Client: A loop tyrosine stands out at this site on the target, a bacterial DUF7768 domain-containing protein. The binder is a 65-residue minibinder.

The target sequence: MKIVLIAGPYYSGGDPEKIEYNIRHAEKYAIALANRNIGFFCPHLHTSHFEAKANASEEFYKELDMVIYDRACDGVVLIPGWENSSGARNEERRATERGIPKFFPKSPDDEECLAEIEHWAKK

The starting binder: GMSPTELLKEALLEAQSAAEDVFLYLRRQRAKNGPTPEIDAAIAAIQKVMSAIDAGIEEAAEELQ

How are the edits judged?

Consultant: Structures and outcomes alike are computed, not measured, with each effect drawn from a comparison of modelled interfaces. Every step edits the best binder so far, which we call the reference.

Client: Binder R28, on helix 1, lies against target N55, A56 and S57 and hydrogen-bonds to the backbones of E51 and A56. Does R28M reduce affinity?

Consultant: No, predicted affinity stays about the same, and the reference stands. Methionine loses the hydrogen bonds but covers the same loop, so those bonds probably add little.

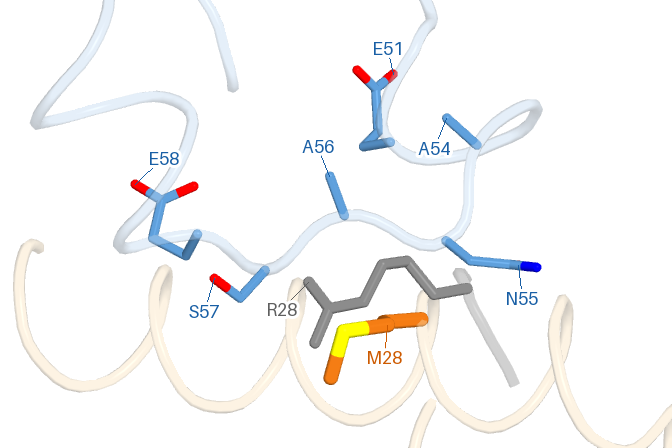
R28M near target E51 and A54 to E58, with the old side chain gray, the new one orange and target residues blue. Throughout, dashed lines are the polar contacts of just the one model drawn; the description keeps to bonds found in a majority of the models.

Client: On helix 2, D54 hydrogen-bonds to the backbone of target G13, and A61 grazes target N84. Does D54E/A61L give better affinity than the reference?

Consultant: No, poorer predicted affinity, so both edits are dropped. The variant cannot be placed reliably, and neither edit can be blamed alone.

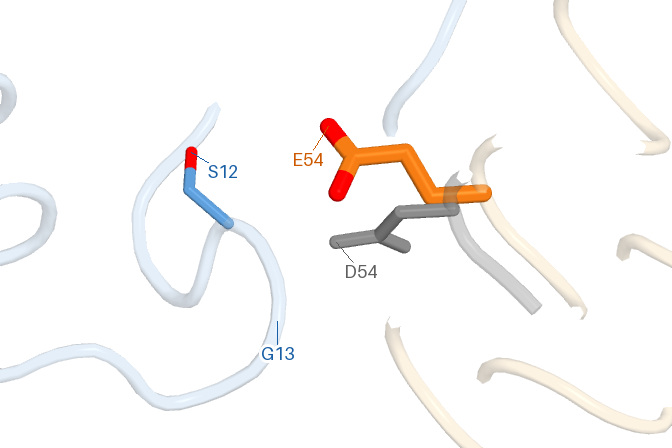
D54E beside target S12 and G13.

Client: Say we put R28V where arginine meets target E51 and the N55 to S57 loop. Gain, loss or no real change?

Consultant: No real change in modelled binding, so R28 stays. Valine only skims the target, while binder K32 settles against target N55. Arginine again seems dispensable.

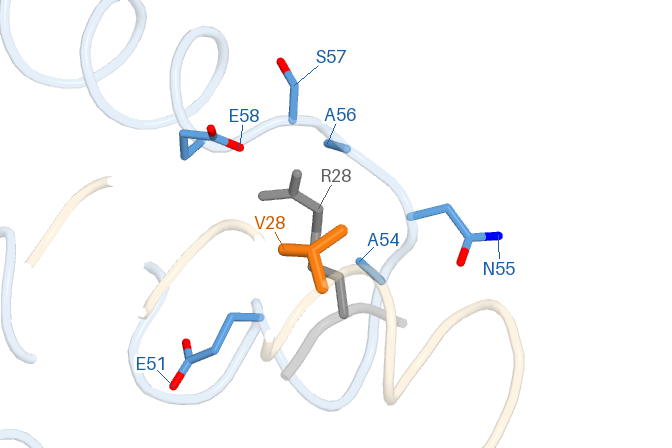
R28V beside target E51 and A54 to E58.

Client: Binder R27, on helix 1, rests against target E51. Is the binder improved by R27F?

Consultant: It appears not; predicted binding hardly moves, and the edit is left out. The ring touches target A52 instead of E51, perhaps an even trade.

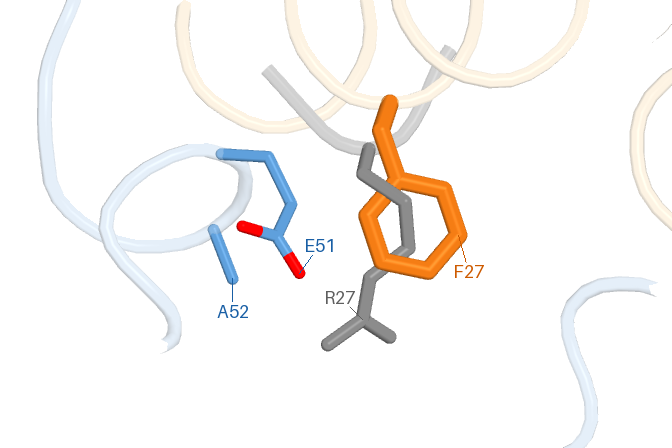
R27F with target E51 and A52.

Client: S17, on helix 1, just reaches target K62 and S86. After S17E, does binding go down?

Consultant: No, it stays level in the prediction, and S17 remains. Glutamate gains a salt bridge to target K62 and a hydrogen bond to N90, while binder L13 leaves target S86. The cost of stripping water from these polar groups may cancel the benefit.

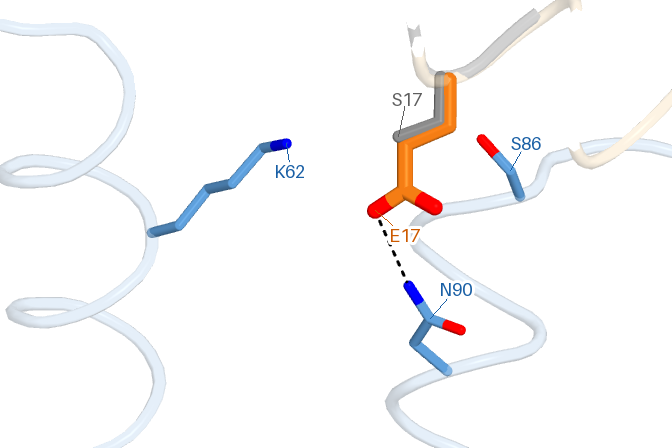
S17E with target K62, S86 and N90.

Client: L24, on helix 1, sits against target E51 and E58. Might L24H make a weaker binder?

Consultant: Not weaker, just equivalent as modelled, so leucine stays. Histidine adds contact with target S57 and Y61 and bonds to the E58 backbone, while binder R28 bonds to the target N55 backbone. Burying a polar ring may offset those additions.

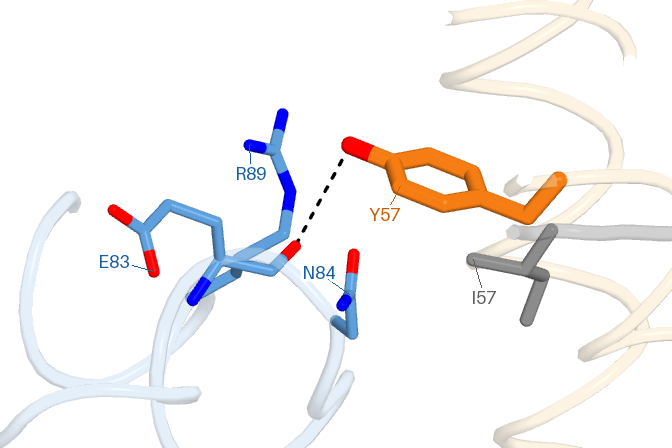
L24H among target Y11, E51, S57, E58 and Y61.

Client: L7, on helix 1, has no lasting contact with the target. Does L7K reduce affinity?

Consultant: No, computed affinity is essentially unchanged, and the reference stands. Lysine finds no stable partner either, as expected away from the interface.

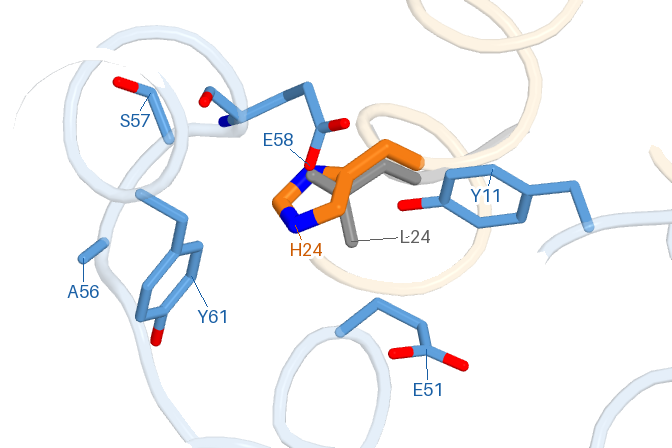
L7K, with no target residue near enough to draw.

Client: I57, on helix 2, leans on target N84. Does I57Y give better affinity?

Consultant: No, far poorer predicted affinity, so I57 stays. No trustworthy pose emerges to explain it, though the ring may be too bulky for this spot.

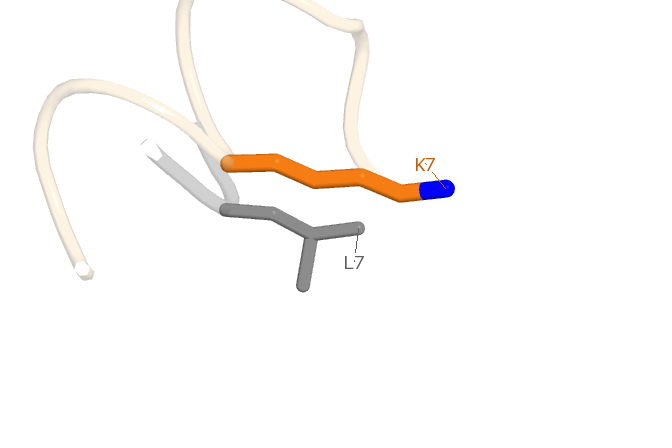
I57Y near target E83, N84 and R89.

Client: On helix 1, Q16 hydrogen-bonds to target S86 and the backbones of N84 and S86, while E20 lies on target Y11. With Q16I/E20W, gain, loss or no real change?

Consultant: A large predicted loss, and the pair is discarded. There is no dependable pose. Isoleucine cannot make glutamine's side-chain hydrogen bonds, and tryptophan might crowd the tyrosine, but this step cannot separate those possibilities.

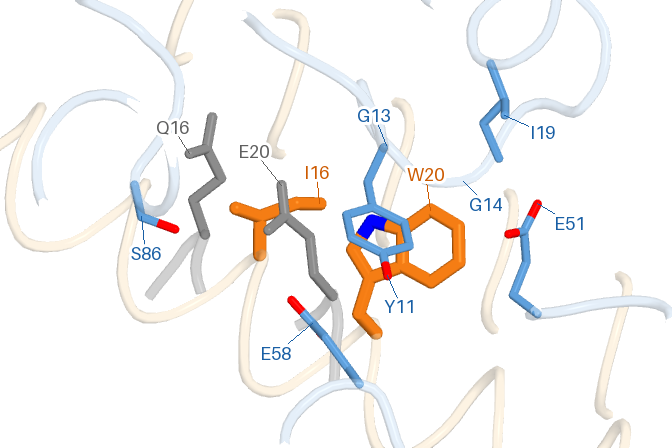
Q16I/E20W with target residues including Y11, G13, G14 and S86.

Client: A31, on helix 1, touches target A52. Is the binder improved by A31H?

Consultant: It appears so; predicted binding improves, and this becomes the reference. Histidine lies along target A52, K53 and A54 and hydrogen-bonds to the backbones of the first two, plausibly capping the end of that helix. Near target E58, binder R28 gains a salt bridge and D21 no longer brings a like charge close.

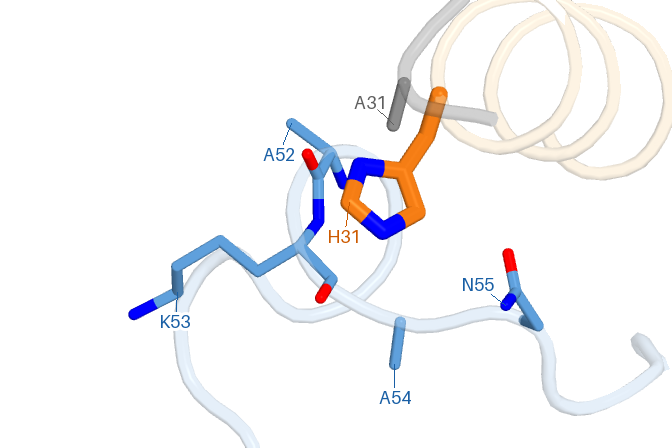
A31H beside target A52, K53, A54 and N55.

Client: Back to binder R27, against target E51. After R27M, does binding go down?

Consultant: No, predicted binding goes up, and R27M joins A31H in the reference. Methionine spans target E51 and A52, though binder H31 stops nestling against A52. A flexible, nonpolar chain may fit best here, since arginine and phenylalanine each cover only part of that surface.

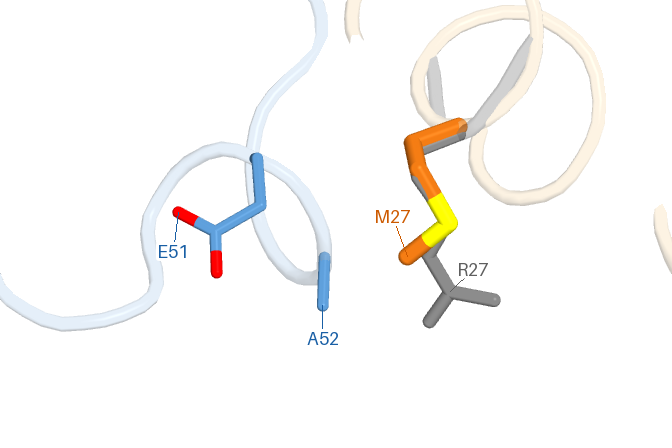
R27M with target E51 and A52.

Client: M50, on helix 2, covers target G13. Might M50L make a weaker binder?

Consultant: Yes, weaker as modelled, so M50 stays. Leucine also covers G13, so the contacts do not explain the loss.

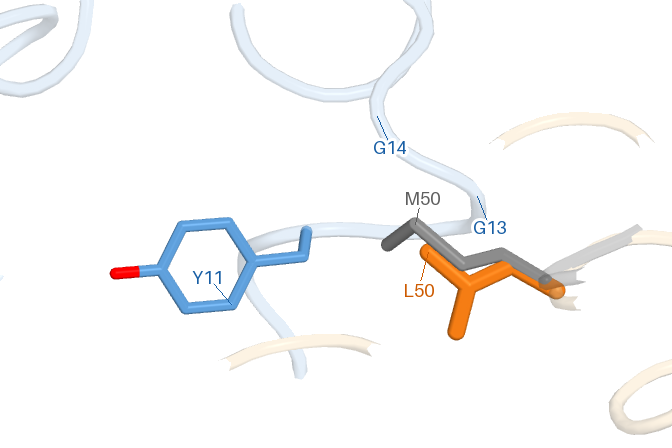
M50L near target Y11, G13 and G14.

Client: On helix 1, L13 nestles against target N84 and R89, and K32 brushes target N55. Does L13Q/K32E reduce affinity?

Consultant: Yes, predicted affinity falls sharply, and neither edit is kept. E32 rests on target N55, while Q13 keeps R89 but loses N84. Binder K9 loses its bond to N84, and E10 its salt bridge to R89. Binder Q16 now bonds to R89 and K9's like charge is no longer near it, which apparently fails to compensate. Either edit could be responsible.

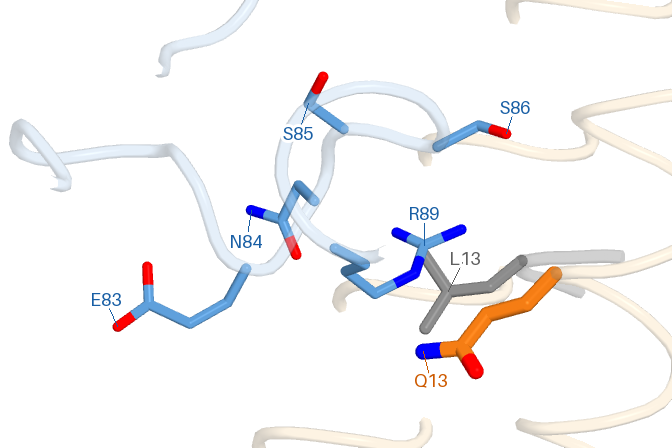
L13Q with target E83 to S86 and R89.

Client: Binder M27 spans target E51 and A52. Does M27E give better affinity than the reference?

Consultant: No, poorer computed affinity, so methionine remains. Glutamate loses A52 and puts a negative charge beside E51, a likely penalty. New contacts from binder F23, Y25 and H31 to target I19, E58 and A52, respectively, do not make up for it.

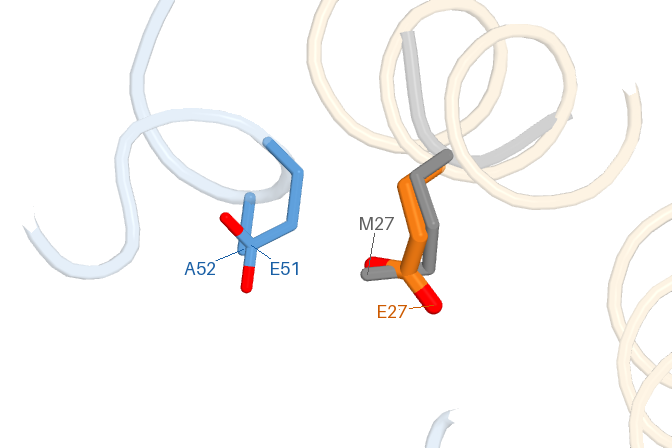
M27E with target E51 and A52.

Client: Binder L24 now touches target Y11, E51 and E58. Say we introduce L24Y: gain, loss or no real change?

Consultant: A predicted loss, so L24 stays. Tyrosine also reaches target S57 and Y61, as histidine does without benefit. Its larger ring may fit awkwardly between the glutamates, but the contacts alone leave the cause open.

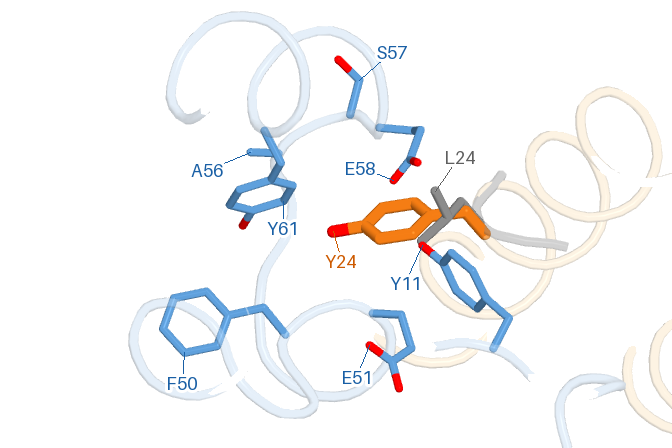
L24Y among target Y11, E51, S57, E58 and Y61.

Client: S51, on helix 2, scarcely meets target G13. Is the binder improved by S51R?

Consultant: It appears not; modelled binding is similar, and serine stays. Arginine remains just as peripheral. Binder L24 loses target Y11 and H31 its bond to target A52, seemingly at little cost.

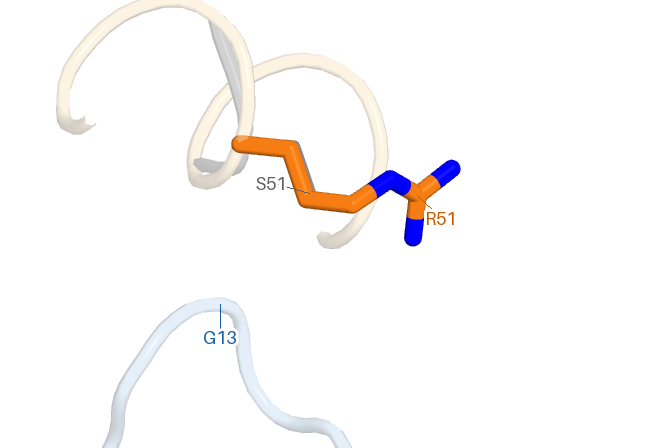
S51R near target G13.

Client: Take binder L13 again, against target N84 and R89. After L13Q alone, does binding go down?

Consultant: Yes, predicted binding drops steeply, and leucine stays. Q13 again loses N84, and the binder's K9 bond to N84 and E10 salt bridge to R89 again disappear. L13Q thus suffices for a large loss without K32E. Leucine probably holds this patch in position for its polar neighbours.

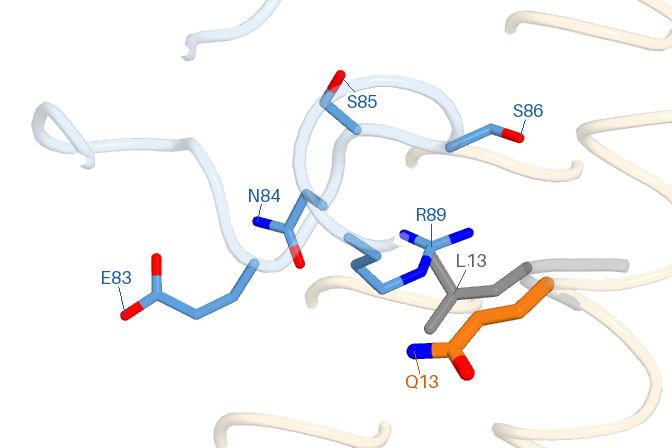
L13Q beside target E83, N84, S85, S86 and R89.

Client: On helix 1, E20 lies on target Y11, and D21 forms a salt bridge with target K62. Might E20I/D21S make a weaker binder?

Consultant: Not weaker; it is predicted to be stronger, and becomes the reference. I20 keeps the Y11 contact, S21 trades the salt bridge for a hydrogen bond to target E58, and binder Q47 settles onto target G14. Isoleucine plausibly suits the aromatic ring, and less negative charge near E58 may help, but neither edit can take sole credit.

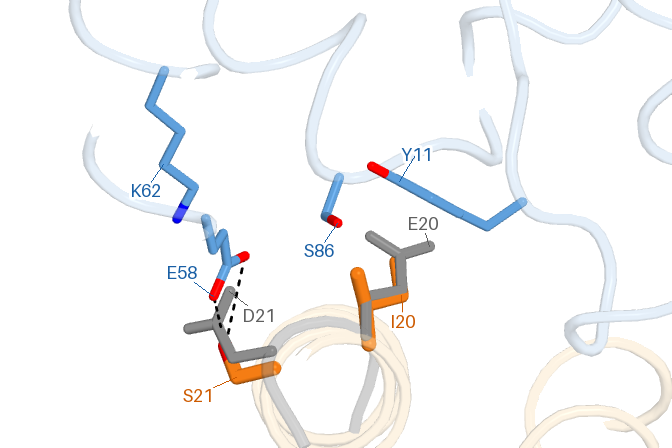
E20I/D21S with target Y11, E58, K62 and S86.

Client: Which design is best overall?

Consultant: The one carrying E20I/D21S/R27M/A31H. Its predicted binding is far better than the starting binder's, and its interface is modelled with confidence.

Its sequence: GMSPTELLKEALLEAQSAAISVFLYLMRQRHKNGPTPEIDAAIAAIQKVMSAIDAGIEEAAEELQ

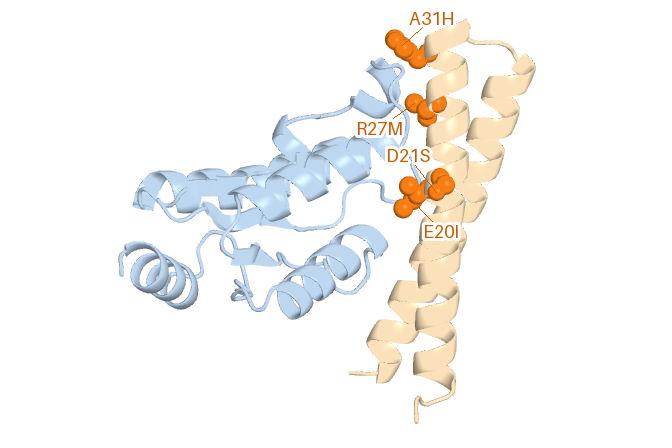
The final complex, with the target pale blue, the binder pale orange and side chains that differ from the start as orange spheres.

Client: What does this target want from a binder?

Consultant: The predictions favor nonpolar side chains along helix 1: L13 against target N84 and R89, I20, F23 and L24 around target Y11, and M27 across target E51 and A52. I20 is supported only in company with S21. Polar binder residues reach the target's backbone, with Q16 at N84 and S86, H31 at K53, Q47 at G14 and D54 at G13. On helix 2, the predictions also prefer methionine to leucine at 50, and isoleucine to tyrosine at 57.

They argue most strongly against L13Q, I57Y and Q16I/E20W, and also against L24Y, M27E and D54E/A61L. Binder positions 7, 17, 28 and 51 tolerate the edits tried without gaining from them. Extra contacts alone do not ensure better predicted binding; the size and polarity of the side chain seem to matter more.